Engineer: The target is a bacterial DUF2148 domain-containing protein. The site is a surface of helices, strands and loops, and the binder is a 63-residue helical miniprotein.

Target sequence: MSKQRSIKQFEEDRAAAARIAARLLLASGTTSPRVGGVGECTIHIVDDECDIEDLCQAVEDMADDNKAWKFFRRDAAMLRDADAVLLITSLRCLDDPADINCNMCGKITCDYLREAERLAPAPEVAFTGPLCVFRANNIAYALDGVISQARNLGVDYGVFWSAGAAAMRLGILPKATGFALAVAISVTEKSPFRDIPKRYDEINERTMNDRTIQRLWPQFRSIYS

Starting binder: GRRELVDLFARSRPSPKDAIAIAVQYANASDPSTEEGRRDVFVAFRGFQMALNGDDDFERLLD

Structure prediction before any mutation:
């Protein structure tokens, strides 16, 4: 019965712990308060290594589409170290009408907001706007639930609007999705999301490669080169 | 404008709720038919993400 555990078995245990943590975070986000009658928030988990890489590649591809999006490349580097990614999503007003007509989004009525949602986004636009204020608040409640549980569990996390935009472009979210943001988590010795030096302020290939080399995982260098 | 956004994030260290409210307010006030308005929207999202991740170098939002 007594077998020496392999390094592979220890890594599998760590990865399983991260997947369990993601599901506990999903539960905390799902049970968070909602503004009644407005917008269902749904949380999706991306925890397969290949699916995370596809998401990271989509983030990097968007960094090339617009010079203002250069920081997406830094985000992709951090996301590649994630053990799981939670996508917190909200439905479009088209698919979940409330007709409060408060004008707080800047449209005269919710009908005008729905008309804006029907338009295909331009390639240089990450999200179709404007956003309903109540739906934005409901996303914020779900996010707070996720983050609070991550803190309770001692799990490292990072928030990525970039990955939310990329997930929508990939088409991995329901078509009715109007907005998405990502929370990446890590169950590792050192947080990949928060220990970036402040002077690491330029998003470029050389800077990202230098940062990756400092991590003791030389294989990341070959992925970027 | 963008200076006001930078100052707000730098001073307030907002909660998740407050950070998204700030970002959405600035994004919704921006004109998406113009390049300047689209840039303002993206700067607001970047500021929100920086705030929640503990990146306090908000002056970069003016780049």
């Amino acid at each position: 019965m007594s077998k020496q555990r392999s390094i592979k078995q220890f890594e599998e245990d760590r990865a399983a712990a991260a997947r369990i943590a993601a599901r506990l975070l999903l539960a905390s986000g799902t049970t968070s308060p909602r503004v009644g009658g407005v917008g269902e928030c749904t949380i999706h988990i991306v925890d397969d290594e290949c699916d995370i890489e596809d998401l990271c590649q989509a983030v990097e591809d968007m960094a090339d589409d617009n010079k203002a999006w250069k920081f997406f490349r830094r985000d992709a580097a951090m996301l590649r170290d994630a053990d799981a990614v939670l996508l917190i999503t909200s439905l479009r007003c088209l698919d979940d009408p409330a007709d409060i007509n408060c004008n707080m989004c800047g449209k005269i009525t919710c009908d005008y907001l729905r008309e804006a949602e029907r338009l295909a986004p331009a390639p240089e636009v990450a999200f179709t706007g404007p956003l309903c204020v109540f739906r934005a608040n409901n996303i914020a409640y779900a996010l707070d639930g996720v983050i609070s549980q991550a803190r309770n569990l001692g799990v490292d996390y990072g928030v990525f609007w970039s990955a939310g935009a990329a997930a929508m472009r990939l088409g991995i979210l329901p078509k009715a999705t109007g907005f998405a943001l990502a929370v990446a988590i890590s169950v590792t010795e050192k947080s990949p999301f928060r220990d970036i030096p402040k002077r690491y302020d330029e998003i470029n290939e050389r800077t990202m490669n230098d940062r990756t080399i400092q991590r003791l995982w030389p294989q990341f260098r070959s992925i970027y080169s | 404008g963008r200076r006001e956004l930078v100052d707000l994030f730098a001073r307030s260290r907002p909660s998740p709720k407050d950070a998204i409210a700030i970002a959405v307010q600035y994004a919704n006030a921006s004109d998406p038919s113009t390049e300047e308005g689209r840039r303002d929207v993206f700067v607001a999202f970047r500021g929100f993400q920086m705030a929640l991740n503990g990146d306090d170098d908000f002056e970069r939002l003016l780049d």

Analyst: Every structure and outcome here is a computed prediction, with no measurement behind it.

Engineer: The parent sequence is the best design so far, beginning with the starting binder. Does N28F/Q49Y give better affinity than the parent has?

Analyst: No, far poorer predicted affinity. In the parent, binder Asn28 hydrogen-bonds to the backbone of target Leu131, and binder Gln49 to target Asp75 and the Trp161 backbone. The variant cannot be placed reliably. Bulky rings probably disrupt those bonds, though either substitution could be responsible.

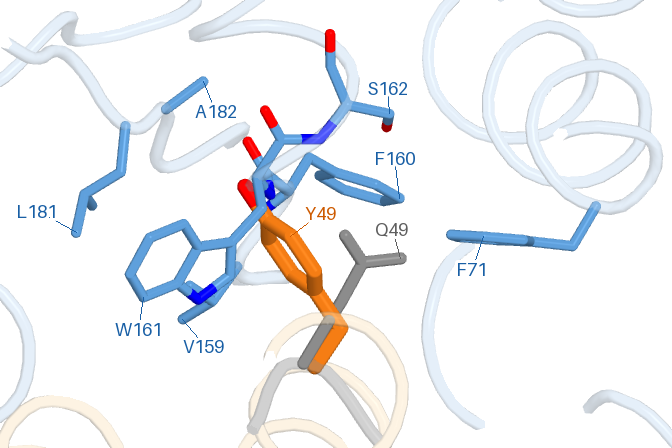
Q49Y overlaid on the parent's pose near target Val159, Phe160 and Trp161, with the old side chain gray, the new one orange and target residues blue. Here and below, any dashes link polar atoms that lie close in one sampled model; some don't hold up in repeat predictions, and the text doesn't count them.

Engineer: Characterise the effect of N28R on binding.

Analyst: Unfavourable: predicted binding suffers badly, and no dependable pose emerges. Binder Asn28 rests against target Pro130, and arginine is probably too long to reproduce its bond to the neighbouring backbone.

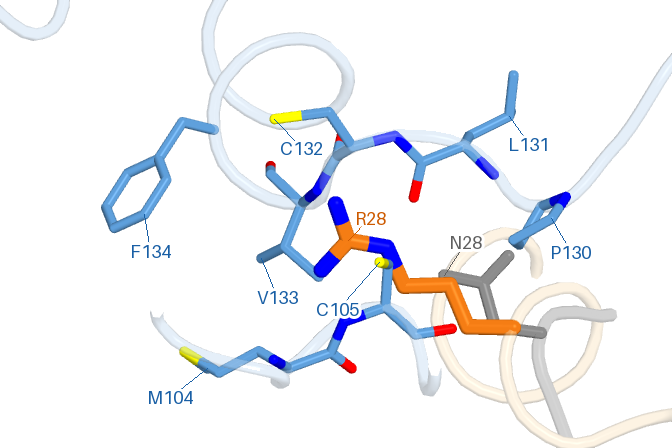
N28R overlaid on the parent's pose near target Cys105, Pro130 and Leu131.

Engineer: Would swapping the parent for the D56W variant improve our hit?

Analyst: No, a predicted setback. Binder Asp56, in a loop, forms a salt bridge with target Lys198. Uncharged tryptophan cannot keep it, which may explain the loss, although the variant's placement is uncertain.

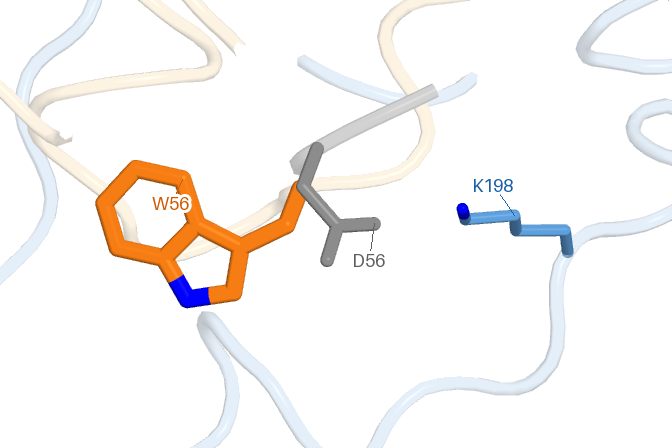
D56W with target Lys198.

Engineer: Does the I20F variant enhance binding?

Analyst: Yes, it greatly enhances predicted binding and becomes the parent sequence. On the binder's second helix, Ile20 touches target Ile139 and Ala140. Phenylalanine keeps both and also reaches Ala136, Phe179 and Leu181, apparently filling a hydrophobic space between the target's helix and strands. The backbone of binder Lys17 also gains a hydrogen bond to target Asp144.

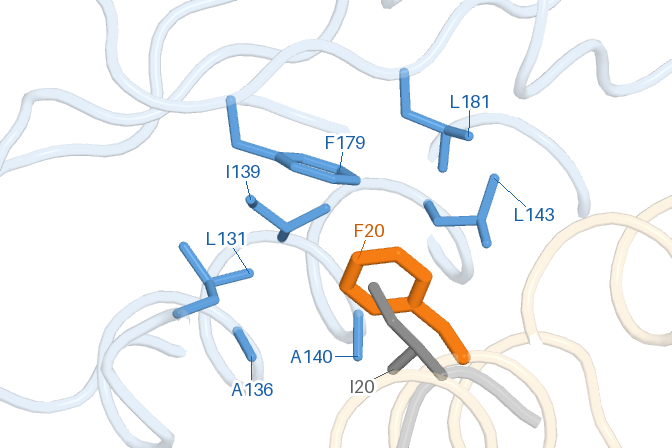
I20F among target Ala136, Ile139, Ala140, Phe179 and Leu181.

Engineer: Would you expect F45L/Q49E to destabilise the complex?

Analyst: Yes, I expect it to, so the parent stays. On the binder's third helix, Leu45 still touches target Trp161 but trades Phe179 for Phe127. Binder Glu49 keeps the bond to the Trp161 backbone, but puts a negative charge beside target Asp75, where glutamine makes a hydrogen bond. Repulsion is a plausible cause, though the substitutions come together.

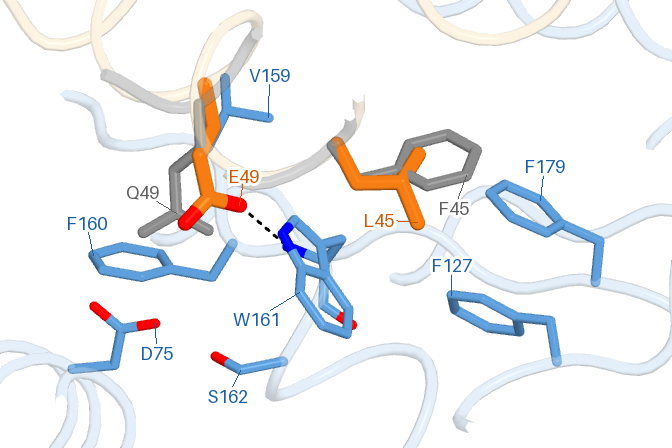
F45L/Q49E with target Asp75, Phe127, Trp161 and Phe179.

Engineer: Does N28M/N53D give better affinity than the parent has?

Analyst: No, modelled affinity is far poorer, with no trustworthy pose. Both binder asparagines bond to the target's backbone, Asn28 at Leu131 and Asn53 at Val159. Neither new side chain can donate a hydrogen bond, and aspartate may also bury a charge, so either could hurt.

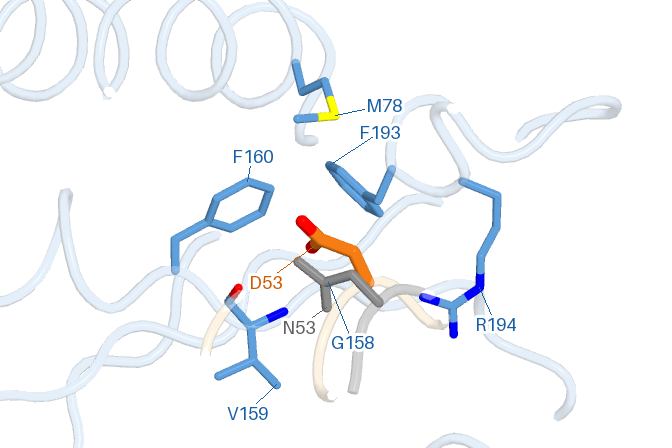
N53D overlaid on the parent's pose near target Gly158, Val159 and Arg194.

Engineer: Characterise the effect of F42Y/L52A.

Analyst: Favourable: predicted binding improves, and both substitutions join the parent sequence. The binder shifts, and its Tyr42 keeps target Ala68 and Phe71 while giving up Trp69 and Trp161. Binder Ala52 touches target Val159, as leucine does. Other contacts disappear too, including the Lys17 backbone bond, so the contacts do not explain the gain.

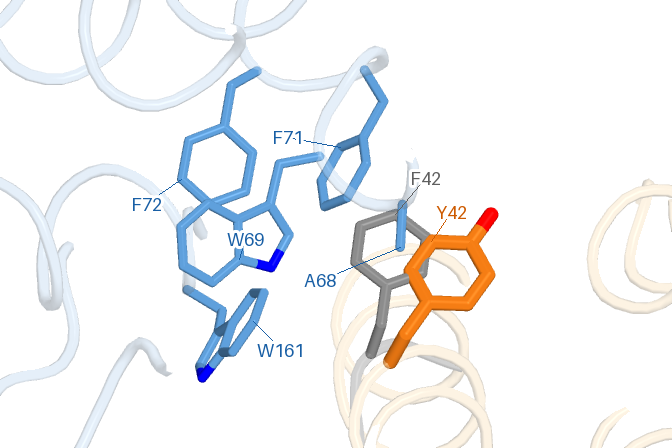
F42Y near target Ala68, Trp69, Phe71 and Trp161.

Engineer: Would swapping this parent for the Y42F/F45L variant improve our hit?

Analyst: No, it's a lateral change in the prediction, and the parent stays. The pose shifts, but either ring at binder position 42 meets target Ala68 and Phe71. Binder Leu45 adds contact with target Phe127 and bonds through its backbone to Trp161, while binder Phe20 loses target Leu181. These changes may cancel. Leucine being tolerated here also casts suspicion on the glutamate in F45L/Q49E.

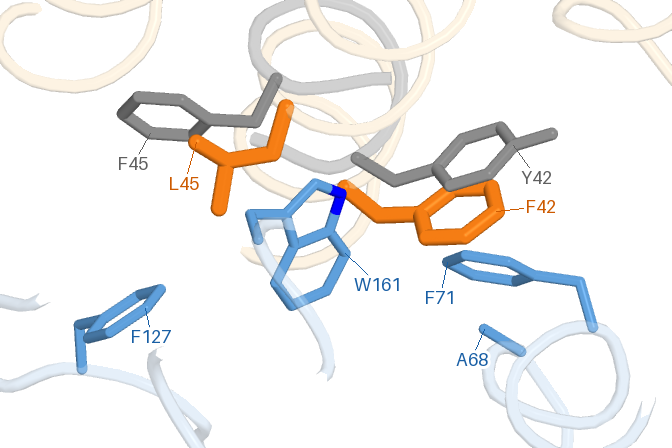
Y42F/F45L with target Ala68, Phe71, Phe127 and Trp161.

Engineer: Does the F48W/D63N variant enhance binding?

Analyst: No, it sharply reduces predicted binding. Binder Phe48 lies against target Leu143, Val159 and Leu181. Tryptophan keeps these and adds Trp161, but the binder moves, bringing its Arg46 near the similarly charged target Arg74. Binder residue 63 makes no lasting contact in either form, so I suspect the larger ring, without proof.

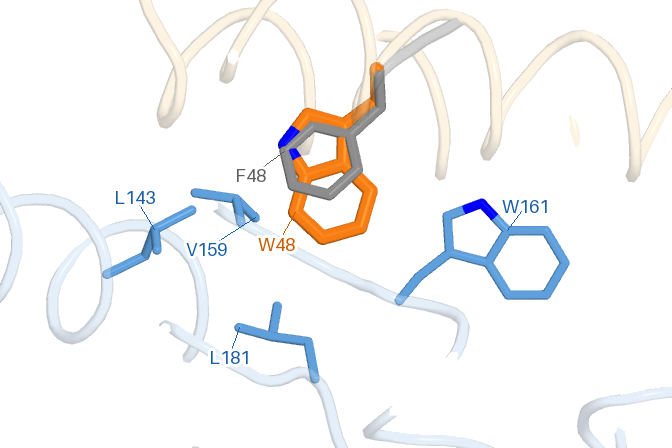
F48W, with the parent overlaid on the new pose, among target Leu143, Val159, Trp161 and Leu181.

Engineer: Would you expect K17R to destabilise the complex?

Analyst: No, predicted stability stays about the same, and the parent keeps lysine. Both side chains touch target Ala140, Tyr141 and Asp144, as suits an exchange of long, positive residues. Binder Arg46 again approaches target Arg74, so that proximity alone seems unlikely to explain the F48W/D63N result.

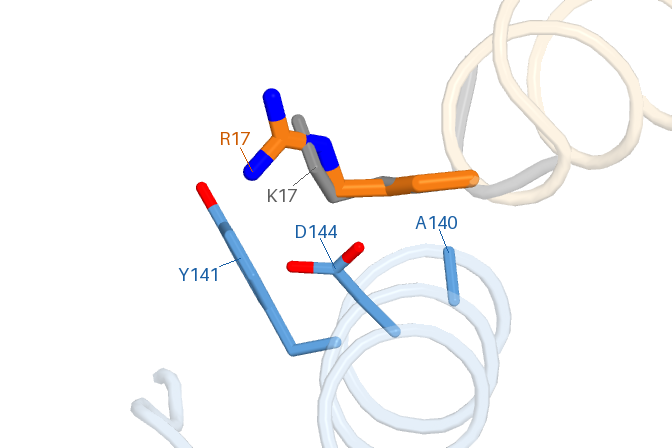
K17R beside target Ala140, Tyr141 and Asp144.

Engineer: Does P16R/Q49M give better affinity than the parent has?

Analyst: No, computed affinity is far poorer, and the binder's position is unresolved. Methionine cannot make the side-chain hydrogen bonds of binder Gln49. Arginine replaces the compact binder Pro16 with a long, charged chain where the parent meets the nonpolar target Ile147. Either could account for the drop.

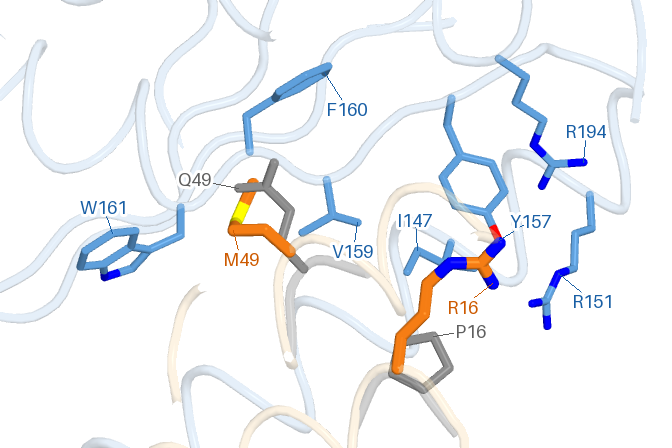
P16R/Q49M overlaid on the parent's pose near target Ile147, Arg151, Val159 and Trp161.

Engineer: Characterise the effect of Q49M/A52F.

Analyst: Unfavourable: predicted binding suffers heavily, with no reliable placement. The amide that bonds to target Asp75 is again missing, and phenylalanine may crowd target Val159, where binder Ala52 fits. Each variant replacing Gln49 fares worse, though each carries a second substitution.

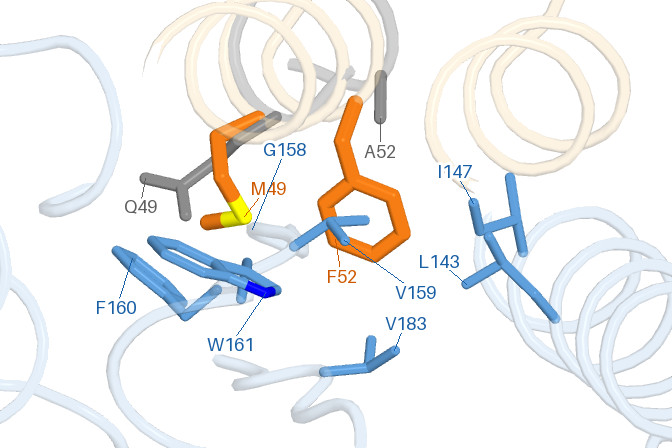
Q49M/A52F overlaid on the parent's pose near target Leu143, Val159 and Trp161.

Engineer: Would swapping the parent for N28M alone improve our hit?

Analyst: No, a large predicted setback, and the pose is uncertain. Methionine is therefore damaging even without N53D. Taken with N28R, this suggests that the backbone of target Leu131 needs a short polar partner at binder position 28.

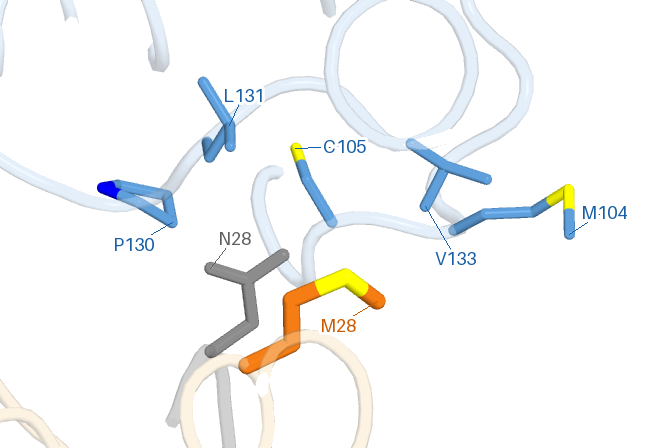
N28M near target Cys105, Pro130 and Leu131.

Engineer: Does the A21L/R46Q variant enhance binding?

Analyst: Yes, it enhances predicted binding and becomes the parent sequence. Binder Ala21 only grazes target Asn137, whereas leucine settles against Ala136, Asn137 and Ala140. Binder Gln46 exchanges arginine's contact with target Phe71 for a hydrogen bond to Trp161. The pose shifts, bringing binder Pro32, Tyr42 and Phe45 against target Val125, Trp161 and Phe179, respectively. Fuller packing and the new bond may both help, but their shares cannot be separated.

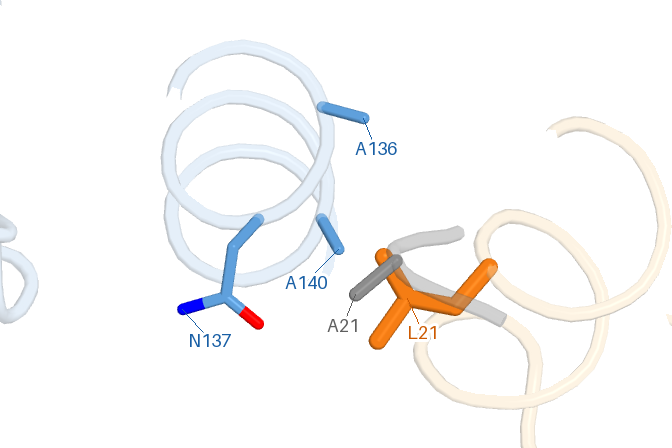
A21L beside target Ala136, Asn137 and Ala140.

Engineer: Would you expect K17A to destabilise the complex?

Analyst: No, modelled stability is about the same, and the parent is retained. Alanine keeps target Ala140 but loses Tyr141 and Asp144, suggesting that those lysine contacts contribute little.

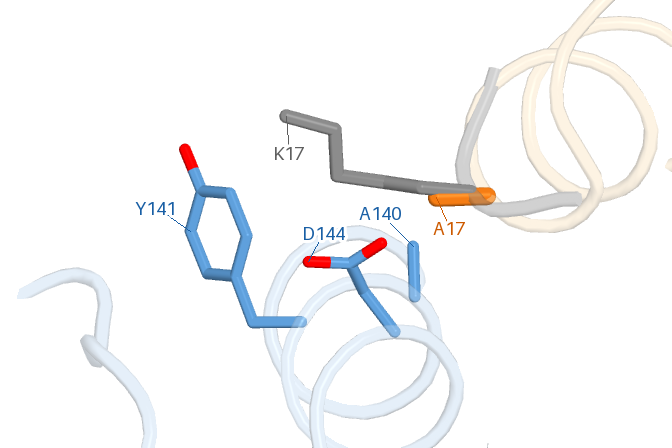
K17A with target Ala140, Tyr141 and Asp144.

Engineer: Which design is best overall?

Analyst: The one carrying I20F/A21L/F42Y/R46Q/L52A, which is predicted to bind far better than the starting binder and has a confidently modelled interface.

Its sequence: GRRELVDLFARSRPSPKDAFLIAVQYANASDPSTEEGRRDVYVAFQGFQMAANGDDDFERLLD

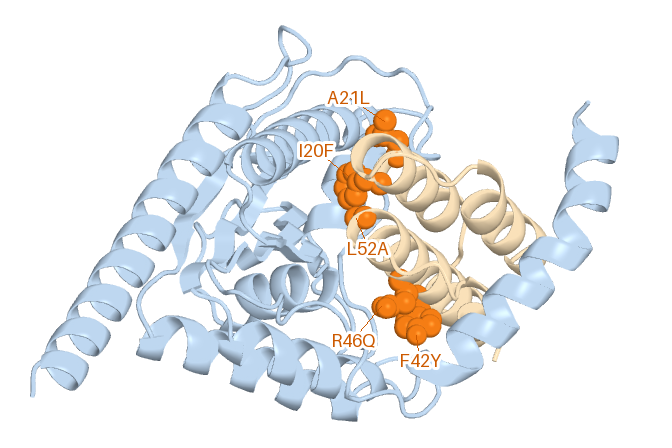
The whole final complex, with the target pale blue, the binder pale orange and side chains that differ from the start as orange spheres.

Engineer: What does this target want from a binder?

Analyst: The predictions favour a well-filled hydrophobic centre flanked by neutral amides. Binder Phe20, spanning target Ala136 to Leu181, gives the clearest gain, and Phe48 covers target Leu143, Val159 and Leu181. Leu21 with Gln46, and Tyr42 with a small Ala52, are favoured as pairs. Binder position 45 appears to accept phenylalanine or leucine, and position 17 accepts lysine, arginine or alanine.

Among the binder's amides, Asn28 has the strongest case, bonding to the backbone of target Leu131. Gln49 and Asn53 bond to the target's strand at Trp161 and Val159 and look worth keeping, though the evidence comes from paired substitutions. Asp56 is preferred to tryptophan. The predictions argue against longer side chains at binder position 28 and, less directly, against acids at 49 or 53, methionine or tyrosine at 49, arginine at 16, tryptophan at 48 and phenylalanine at 52.